Researcher: A phenylalanine sits on a strand of our target, just ahead of a proline-rich tail. The protein is a peptidyl-prolyl cis-trans isomerase from Planctomycetota, and we have a 66-residue minibinder for it.

The target reads: MNLGLNASRRHLLSLSCLATALLYCTGCSQLMPGPPAPAADADPEFTTTDSGLKYRILRQSDGVKPKPGQHVKVDYEGRLDDGTLFDSSYQKGTSAIFSLDDVVAGWTEGLRYVGEGGMIELEIPSELGYGAAGKPPTIPRDATLHFTVELIRVFPHPR

The starting binder reads: SLESLMDEVLDEYPGLTDDDGEIVLMFLVIKQLKERGLLEKGDEEKKKFIRKYVREWIKRRREQNQ

Predicted starting complex, target first:
């Protein structure tokens, strides 16, 4: 029972705010889990490197930048030109750890431009990805790969 | 010899004793054993043993230090 009508009105307003918040949160949870929106300090345009890799920093960081031979802990999402999601740590519910020696060349190069704690967008031409062979059944021949990568941790660090 | 390799890697890279570092340590140890010719490509039984050894060794070290 809403005691004192004022409590009822505050209860109704509280329920209305909760319902609005729940619908807003429910709306967010109905989206596939994925990377956060670009930060306010995101680069407005892609940079093209000498290899043909294109990248854009989506969240700047002063943290350490990874080097070849190191490992990275990341959250990431990979899509084809048509928007098809082919890989996502967000959907798997756990971050991934990769050796930079064991990933496609576009990752090995591209992750050098982002600091630990940052986020980077990579557009990887097939020459720096899976090439003319692709990776059946998920990656077609000559596919350009579109990645968003949150760089969580770089290791190992020497003493 | 495996224990001494673990000590060498952790002396150089002391931050590899948490859960994420364990994964990297396993990779580095396996890579070193392959480079030294002490682990053949495709020897999954030895790899399984090495992973189990590294996991237990890290557990013991965490209990000693923390």
């Amino acid at each position: 029972m809403n005691l004192g009508l004022n409590a009822s009105r505050r209860h109704l307003l509280s329920l209305s705010c909760l319902a609005t918040a729940l619908l807003y949160c429910t709306g967010c949870s109905q989206l596939m889990p994925g990377p956060p929106a670009p930060a306010a300090d995101a680069d407005p345009e892609f940079t093209t490197t000498d290899s043909g890799l294109k990248y854009r920093i989506l969240r700047q960081s002063d943290g350490v930048k990874p080097k070849p031979g190191q490992h990275v802990k990341v959250d990431y999402e990979g899509r084809l030109d048509d928007g098809t999601l082919f890989d996502s740590s967000y959907q798997k519910g756990t971050s991934a750890i990769f050796s930079l020696d064991d990933v496609v060349a576009g990752w090995t190069e591209g992750l050098r431009y982002v600091g630990e704690g940052g986020m980077i967008e990579l557009e990887i031409p097939s020459e720096l990805g899976y090439g003319a062979a692709g990776k059946p059944p998920t990656i077609p021949r000559d596919a350009t790969l579109h990645f968003t990568v949150e760089l969580i941790r770089v290791f190992p660090h020497p003493r | 010899s495996l224990e001494s390799l673990m000590d060498e890697v952790l002396d150089e890279y002391p931050g590899l004793t948490d859960d994420d570092g364990e994964i990297v340590l396993m990779f580095l140890v396996i890579k070193q054993l392959k480079e030294r010719g002490l682990l053949e490509k495709g020897d999954e039984e030895k790899k399984k043993f090495i992973r189990k050894y590294v996991r237990e060794w890290i557990k013991r070290r965490r209990e000693q230090n923390q």

How do they meet?

Modeller: Every structure and binding outcome here is computed rather than measured. The binder's second helix lies against the target's His71, Ile97 and that Phe155. Its acidic side chains pair with the target's Lys73 and Arg153, and its first loop follows the tail, Pro156 to Arg159.

Researcher: Rank tyrosine 13 to phenylalanine, glutamate 56 to lysine and arginine 61 to methionine, made together in the binder, against the start.

Modeller: The candidate is predicted to be far stronger and becomes the current lead. The pose shifts, and position 13 leaves the target's tail. The binder's third helix takes over, with Lys56 and Tyr53 against Pro158, and Met61 and Trp57 against Pro156. Proline rings suit such nonpolar contact, though no single swap can take the credit.

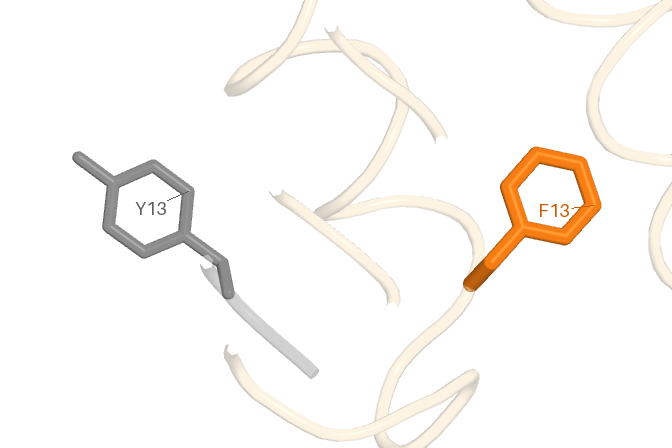
Tyrosine 13 to phenylalanine, with the old side chain gray and the new orange; target residues, blue in these close-ups, are too distant to appear. These views use one predicted model apiece and draw its polar contacts as dashes; only those that persist from model to model count as bonds in the text.

Researcher: What would you anticipate from aspartate 18 to tyrosine, aspartate 20 to arginine and glutamine 32 to leucine?

Modeller: A large predicted decline, with no reliable pose. Gln32 only grazes the target, but the aspartates pair with its Arg153 and Lys73. Removing both and adding a positive charge probably clashes with that basic patch.

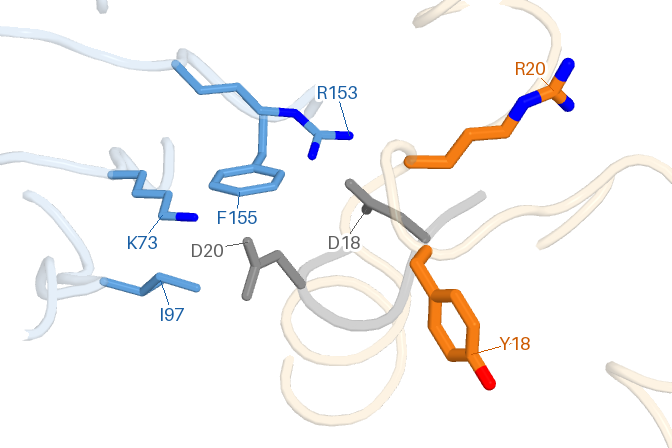
Aspartate 18 to tyrosine and aspartate 20 to arginine, by target Lys73, Ile97, Arg153 and Phe155.

Researcher: Rate phenylalanine 27 to proline with glutamine 32 to lysine.

Modeller: Most likely very harmful, and the model finds no convincing placement. Phe27 rests on the target's His71, and a proline may also distort the helix carrying it.

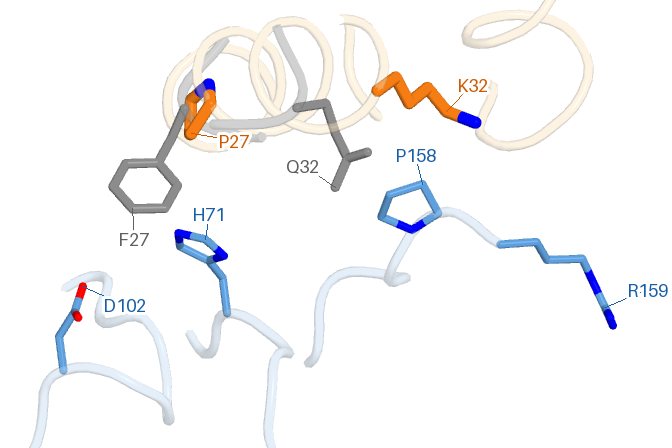
Phenylalanine 27 to proline and glutamine 32 to lysine, near target His71 and Arg159.

Researcher: Do aspartate 20 to serine, leucine 28 to tyrosine and lysine 56 to aspartate weaken or strengthen the association?

Modeller: They are expected to weaken it greatly, leaving the pose uncertain. The original residues touch the target's Lys73, His71 and Pro158 respectively, so any of the swaps could be responsible.

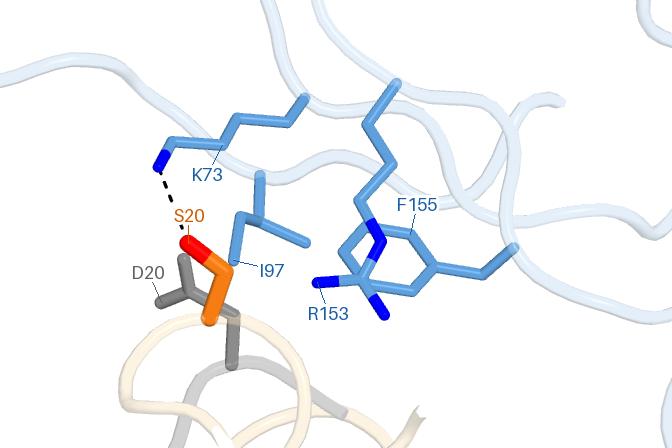
Aspartate 20 to serine, by target Lys73, Ile97, Arg153 and Phe155.

Researcher: How do aspartate 18 to asparagine, phenylalanine 27 to isoleucine and leucine 28 to valine rank against the current lead?

Modeller: The lead is predicted to bind far more strongly, and the candidate has no dependable pose. Asparagine lacks the charge to pair with the target's Arg153, and the smaller, branched residues may cover its His71 poorly.

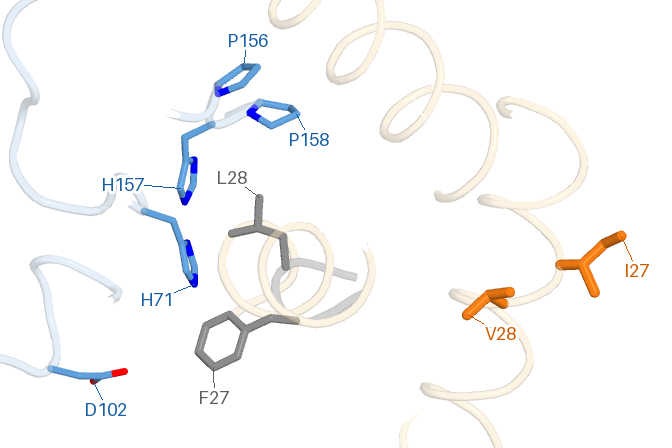
Phenylalanine 27 to isoleucine and leucine 28 to valine, near target His71 and Pro156.

Researcher: And if you tried phenylalanine 27 to proline with leucine 28 to serine?

Modeller: I'd expect a steep decline, with no settled pose. Two hydrophobic contacts with the target's His71 are replaced, and proline again threatens the helix.

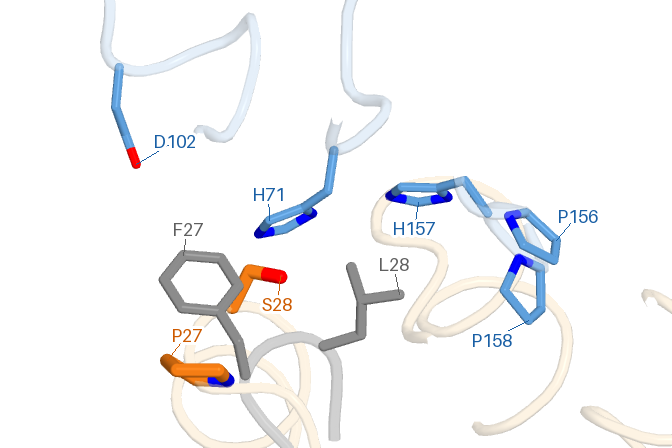
Phenylalanine 27 to proline and leucine 28 to serine, near target His71 and Pro156.

Researcher: How do you rate aspartate 18 to glycine, valine 24 to methionine and lysine 56 to asparagine?

Modeller: Very harmful by prediction, with no trustworthy placement. This removes the salt bridge to the target's Arg153 and alters the residues against its His71, Phe155 and Pro158. The effects can't be separated.

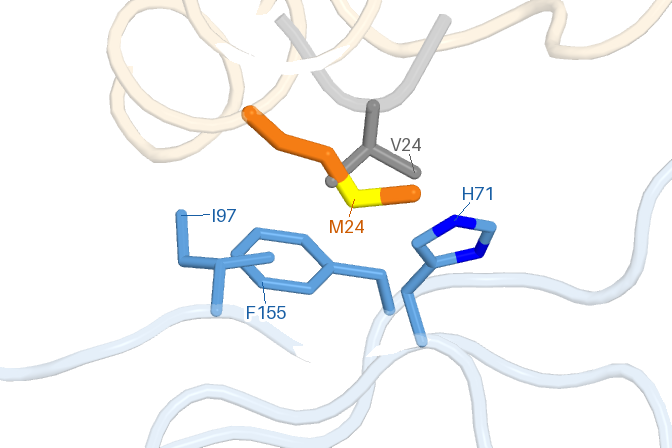
Valine 24 to methionine, by target His71, Ile97 and Phe155.

Researcher: Does phenylalanine 27 to arginine with tryptophan 57 to tyrosine strengthen or weaken binding?

Modeller: Neither, in the model, so the lead stays. Arg27 still lies on the target's His71 and adds a hydrogen bond to its Ile97 backbone. The pose shifts, Tyr57 loses the prolines, and the binder's Phe13 returns to the tail, perhaps compensating.

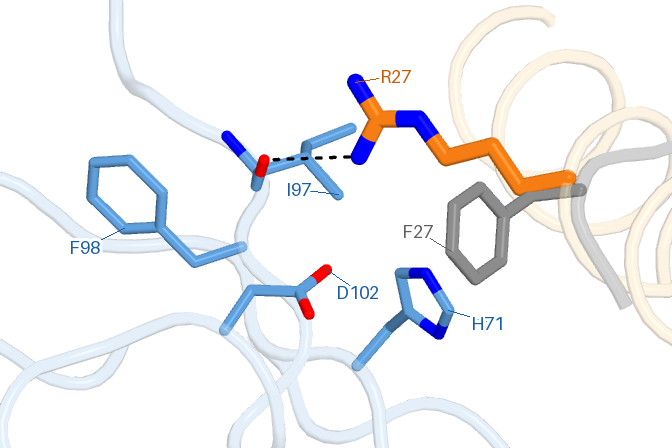
Phenylalanine 27 to arginine, near target His71, Ile97 and Asp102.

Researcher: Rank phenylalanine 27 to glutamine, tryptophan 57 to phenylalanine and methionine 61 to glutamine against the lead.

Modeller: The lead looks far stronger in the prediction. Gln27 hydrogen-bonds to the target's His71, but binder positions 53, 56, 57 and 61 all let go of the tail's prolines. Renewed contacts around the first loop apparently can't make up for that.

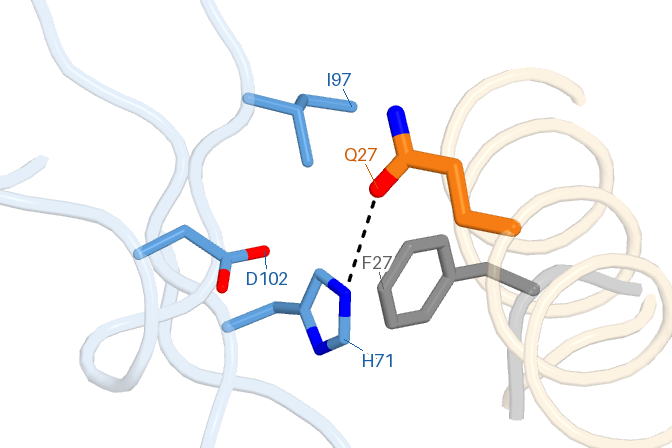
Phenylalanine 27 to glutamine, near target His71, Ile97 and Asp102.

Researcher: What outcome follows valine 24 to tyrosine, phenylalanine 27 to aspartate and arginine 60 to isoleucine?

Modeller: Essentially no predicted change, so we keep the lead. Tyr24 retains the target's His71 and Phe155 and hydrogen-bonds to its Pro156 backbone. Asp27 bonds to His71 but sits near the target's like-charged Asp102, while Ile60 makes no lasting contact. Gains and losses may cancel in the shifted pose.

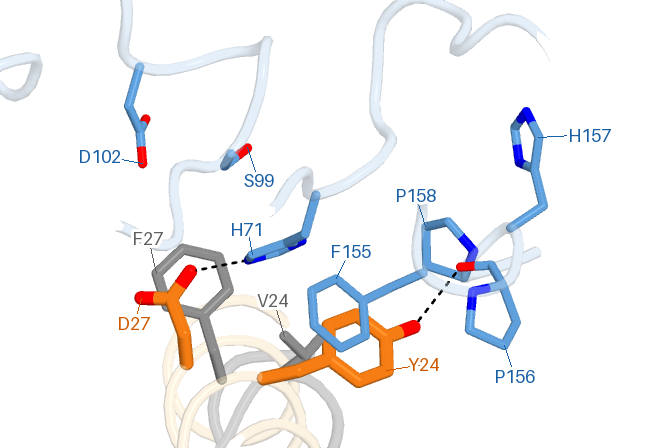
Valine 24 to tyrosine and phenylalanine 27 to aspartate, by target His71, Asp102, Phe155 and Pro156.

Researcher: Rate phenylalanine 27 to leucine, tyrosine 53 to phenylalanine and arginine 60 to lysine.

Modeller: Harmful, the model suggests. Lys60 gains contact with the target's prolines, but Leu27 only brushes its His71. Phe53 still rests on Pro158, yet lacks the hydroxyl that bonded to that residue's backbone, a plausible cost.

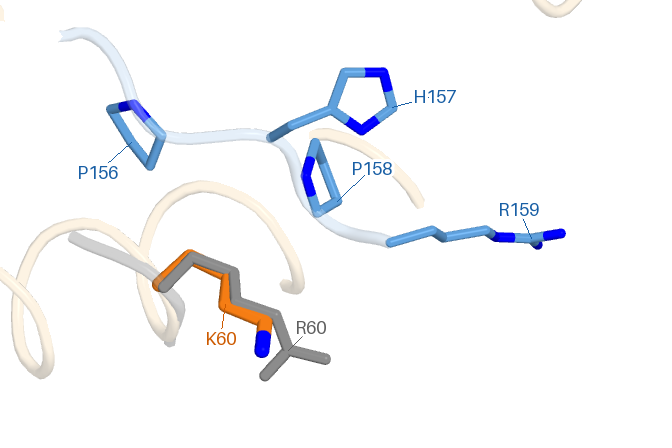
Arginine 60 to lysine, by target Pro156 to Arg159.

Researcher: Which way do valine 24 to alanine, lysine 31 to alanine and tyrosine 53 to asparagine move the association?

Modeller: They are predicted to weaken it sharply, and no pose is convincing. Shorter side chains probably give up packing on the target's Phe155 and Pro158, along with the salt bridge to its Asp101.

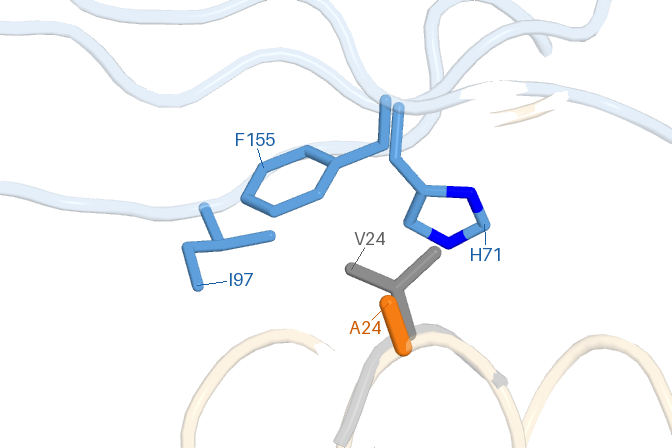
Valine 24 to alanine, by target His71, Ile97 and Phe155.

Researcher: Which is stronger, the lead or aspartate 20 to serine with arginine 60 to histidine?

Modeller: The lead, by a wide computed margin, and the candidate can't be placed reliably. Arg60 only skims the tail, whereas Asp20 pairs with the target's Lys73 and lies on Ile97 and Phe155. I suspect the serine.

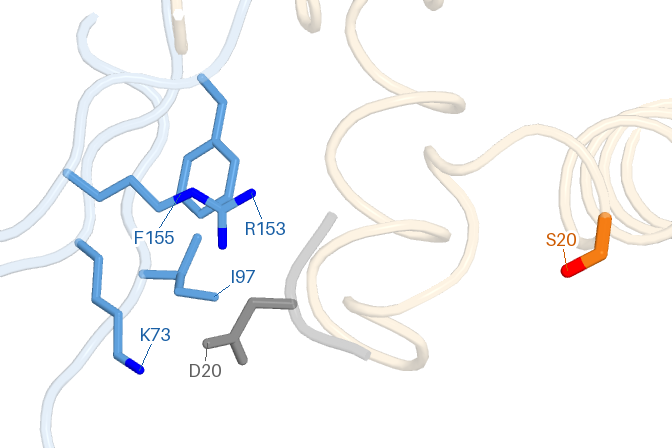
Aspartate 20 to serine, by target Lys73, Ile97, Arg153 and Phe155.

Researcher: What would you expect from glycine 15 to glutamate with arginine 60 to histidine?

Modeller: A predicted improvement, and this becomes the current lead. His60 settles against the target's Pro156 and Pro158, where a flat ring plausibly fits well, and the binder's Lys56 gains a bond to the Arg159 backbone. Glu15 has no steady contact, though it may help indirectly. This also points to losing Asp20 as the previous candidate's problem.

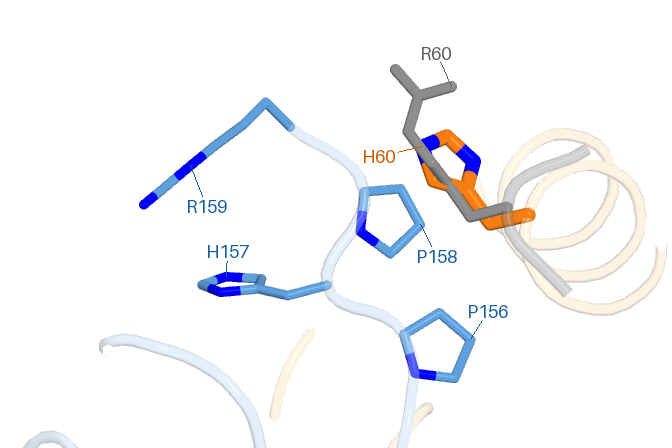
Arginine 60 to histidine, by target Pro156 to Arg159.

Researcher: Rate proline 14 to serine, glycine 21 to aspartate and tryptophan 57 to tyrosine.

Modeller: Beneficial, according to the prediction, and all three carry forward. Gly21 hardly reaches the target, but Asp21 forms a salt bridge with its Arg153, a likely contributor. Tyr57 keeps both prolines while giving up Phe155, and Ser14 stays off the interface.

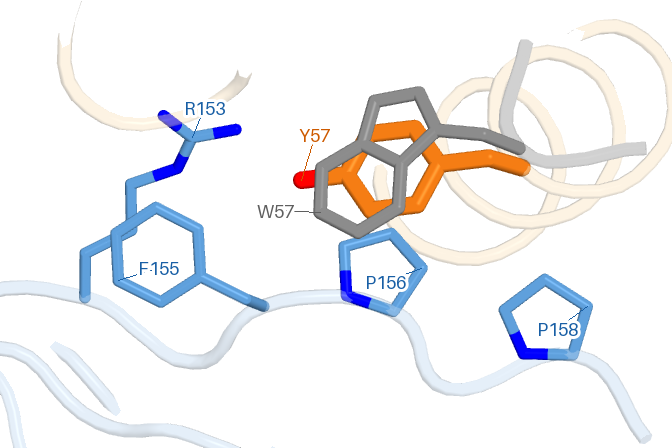
Tryptophan 57 to tyrosine, near target Phe155, Pro156 and Pro158.

Researcher: Do valine 29 to leucine, glutamate 40 to glycine and histidine 60 to arginine strengthen or weaken it?

Modeller: They greatly weaken modelled binding. The binder adopts a different pose, with Leu29 on the target's Pro158 and Arg60 trading proline packing for a bond to the His157 backbone. Position 40 touches the target in neither design.

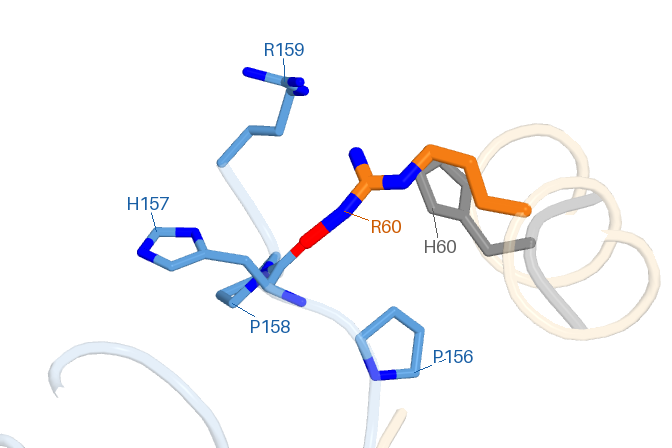
Histidine 60 to arginine, by target Pro156 to Arg159.

Researcher: Rank aspartate 7 to asparagine, phenylalanine 27 to serine and histidine 60 to arginine against the lead.

Modeller: The lead is predicted to be far stronger. Ser27 bonds to the target's His71, which Phe27 now only grazes, but the pose shifts and both Arg60 and Tyr53 leave the tail. Position 7 makes no contact, so the trigger is unclear.

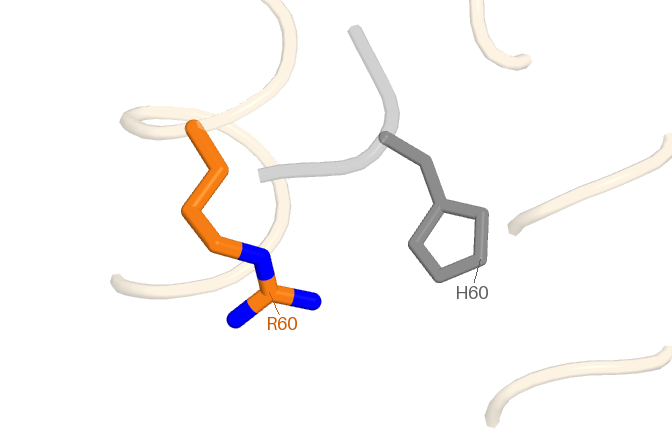
Histidine 60 to arginine, with no target residue near enough to draw.

Researcher: What do you anticipate for phenylalanine 27 to serine, isoleucine 50 to methionine and valine 54 to threonine?

Modeller: Essentially no change in expected binding, so the lead stands. Ser27 replaces a glancing contact with a hydrogen bond to the target's His71, and the other two stay off the interface.

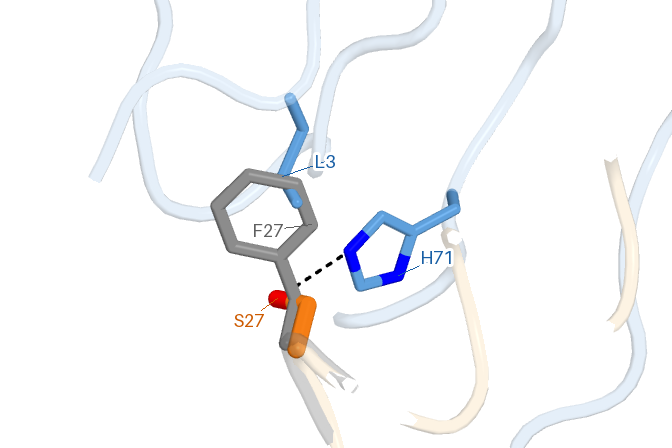
Phenylalanine 27 to serine, near target Leu3 and His71.

Researcher: And your rating for phenylalanine 27 to serine, valine 29 to leucine and histidine 60 to arginine?

Modeller: Most likely neutral, by prediction. Ser27 bonds to the target's His71 again, Leu29 makes no contact, and the binder's Lys31 gains a salt bridge to Asp102. Here Arg60 stays on both prolines, so arginine alone doesn't explain the earlier declines.

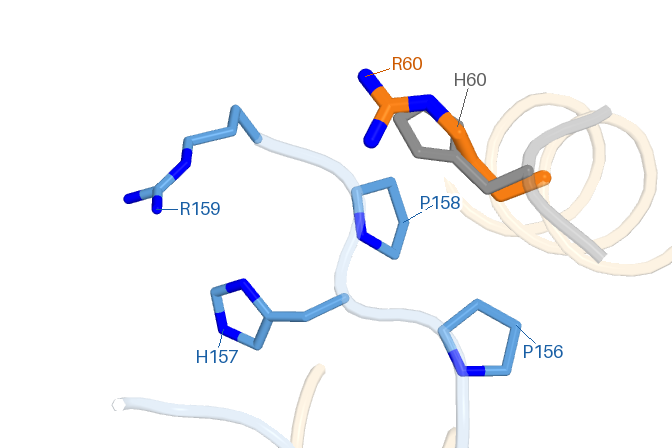
Histidine 60 to arginine, by target Pro156 to Arg159.

Researcher: Which design comes out best overall?

Modeller: The current lead, predicted to bind far more strongly than the start, with a confidently modelled interface. Its new residues are Phe13, Ser14, Glu15, Asp21, Lys56, Tyr57, His60 and Met61.

Its sequence is: SLESLMDEVLDEFSELTDDDDEIVLMFLVIKQLKERGLLEKGDEEKKKFIRKYVRKYIKHMREQNQ

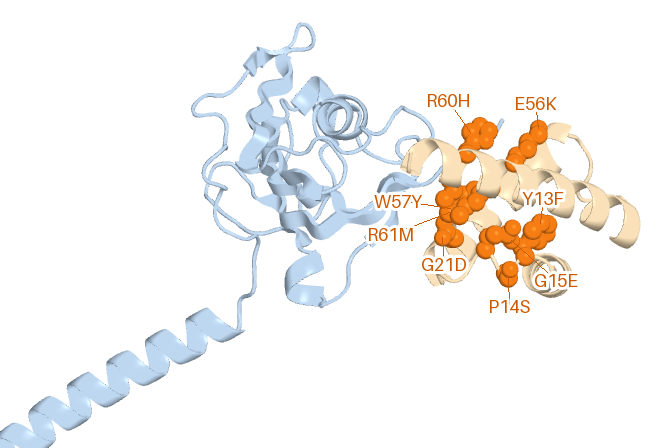
The final complex, target pale blue and binder pale orange, with side chains changed from the start as orange spheres.

Researcher: So what does this target want from a binder?

Modeller: The predictions favor acids facing its basic strands: binder Asp20 at Lys73, and Asp18 and Asp21 at Arg153. They favor hydrophobic packing from binder position 24 onto His71 and Phe155, with Leu28 beside His157 and Lys31 pairing with Asp101. The target's Pro156 and Pro158 suit rings and long side chains, supplied by Tyr53, Lys56, Tyr57, His60 and Met61, with Tyr53 and Lys56 also bonding to the tail's backbone.

Binder position 27 can accept several polar residues, but avoid proline there. Avoid removing Asp18 or Asp20, too, or shortening the side chains that cover the prolines. Because the swaps come in groups, these preferences are inferences from the overall pattern.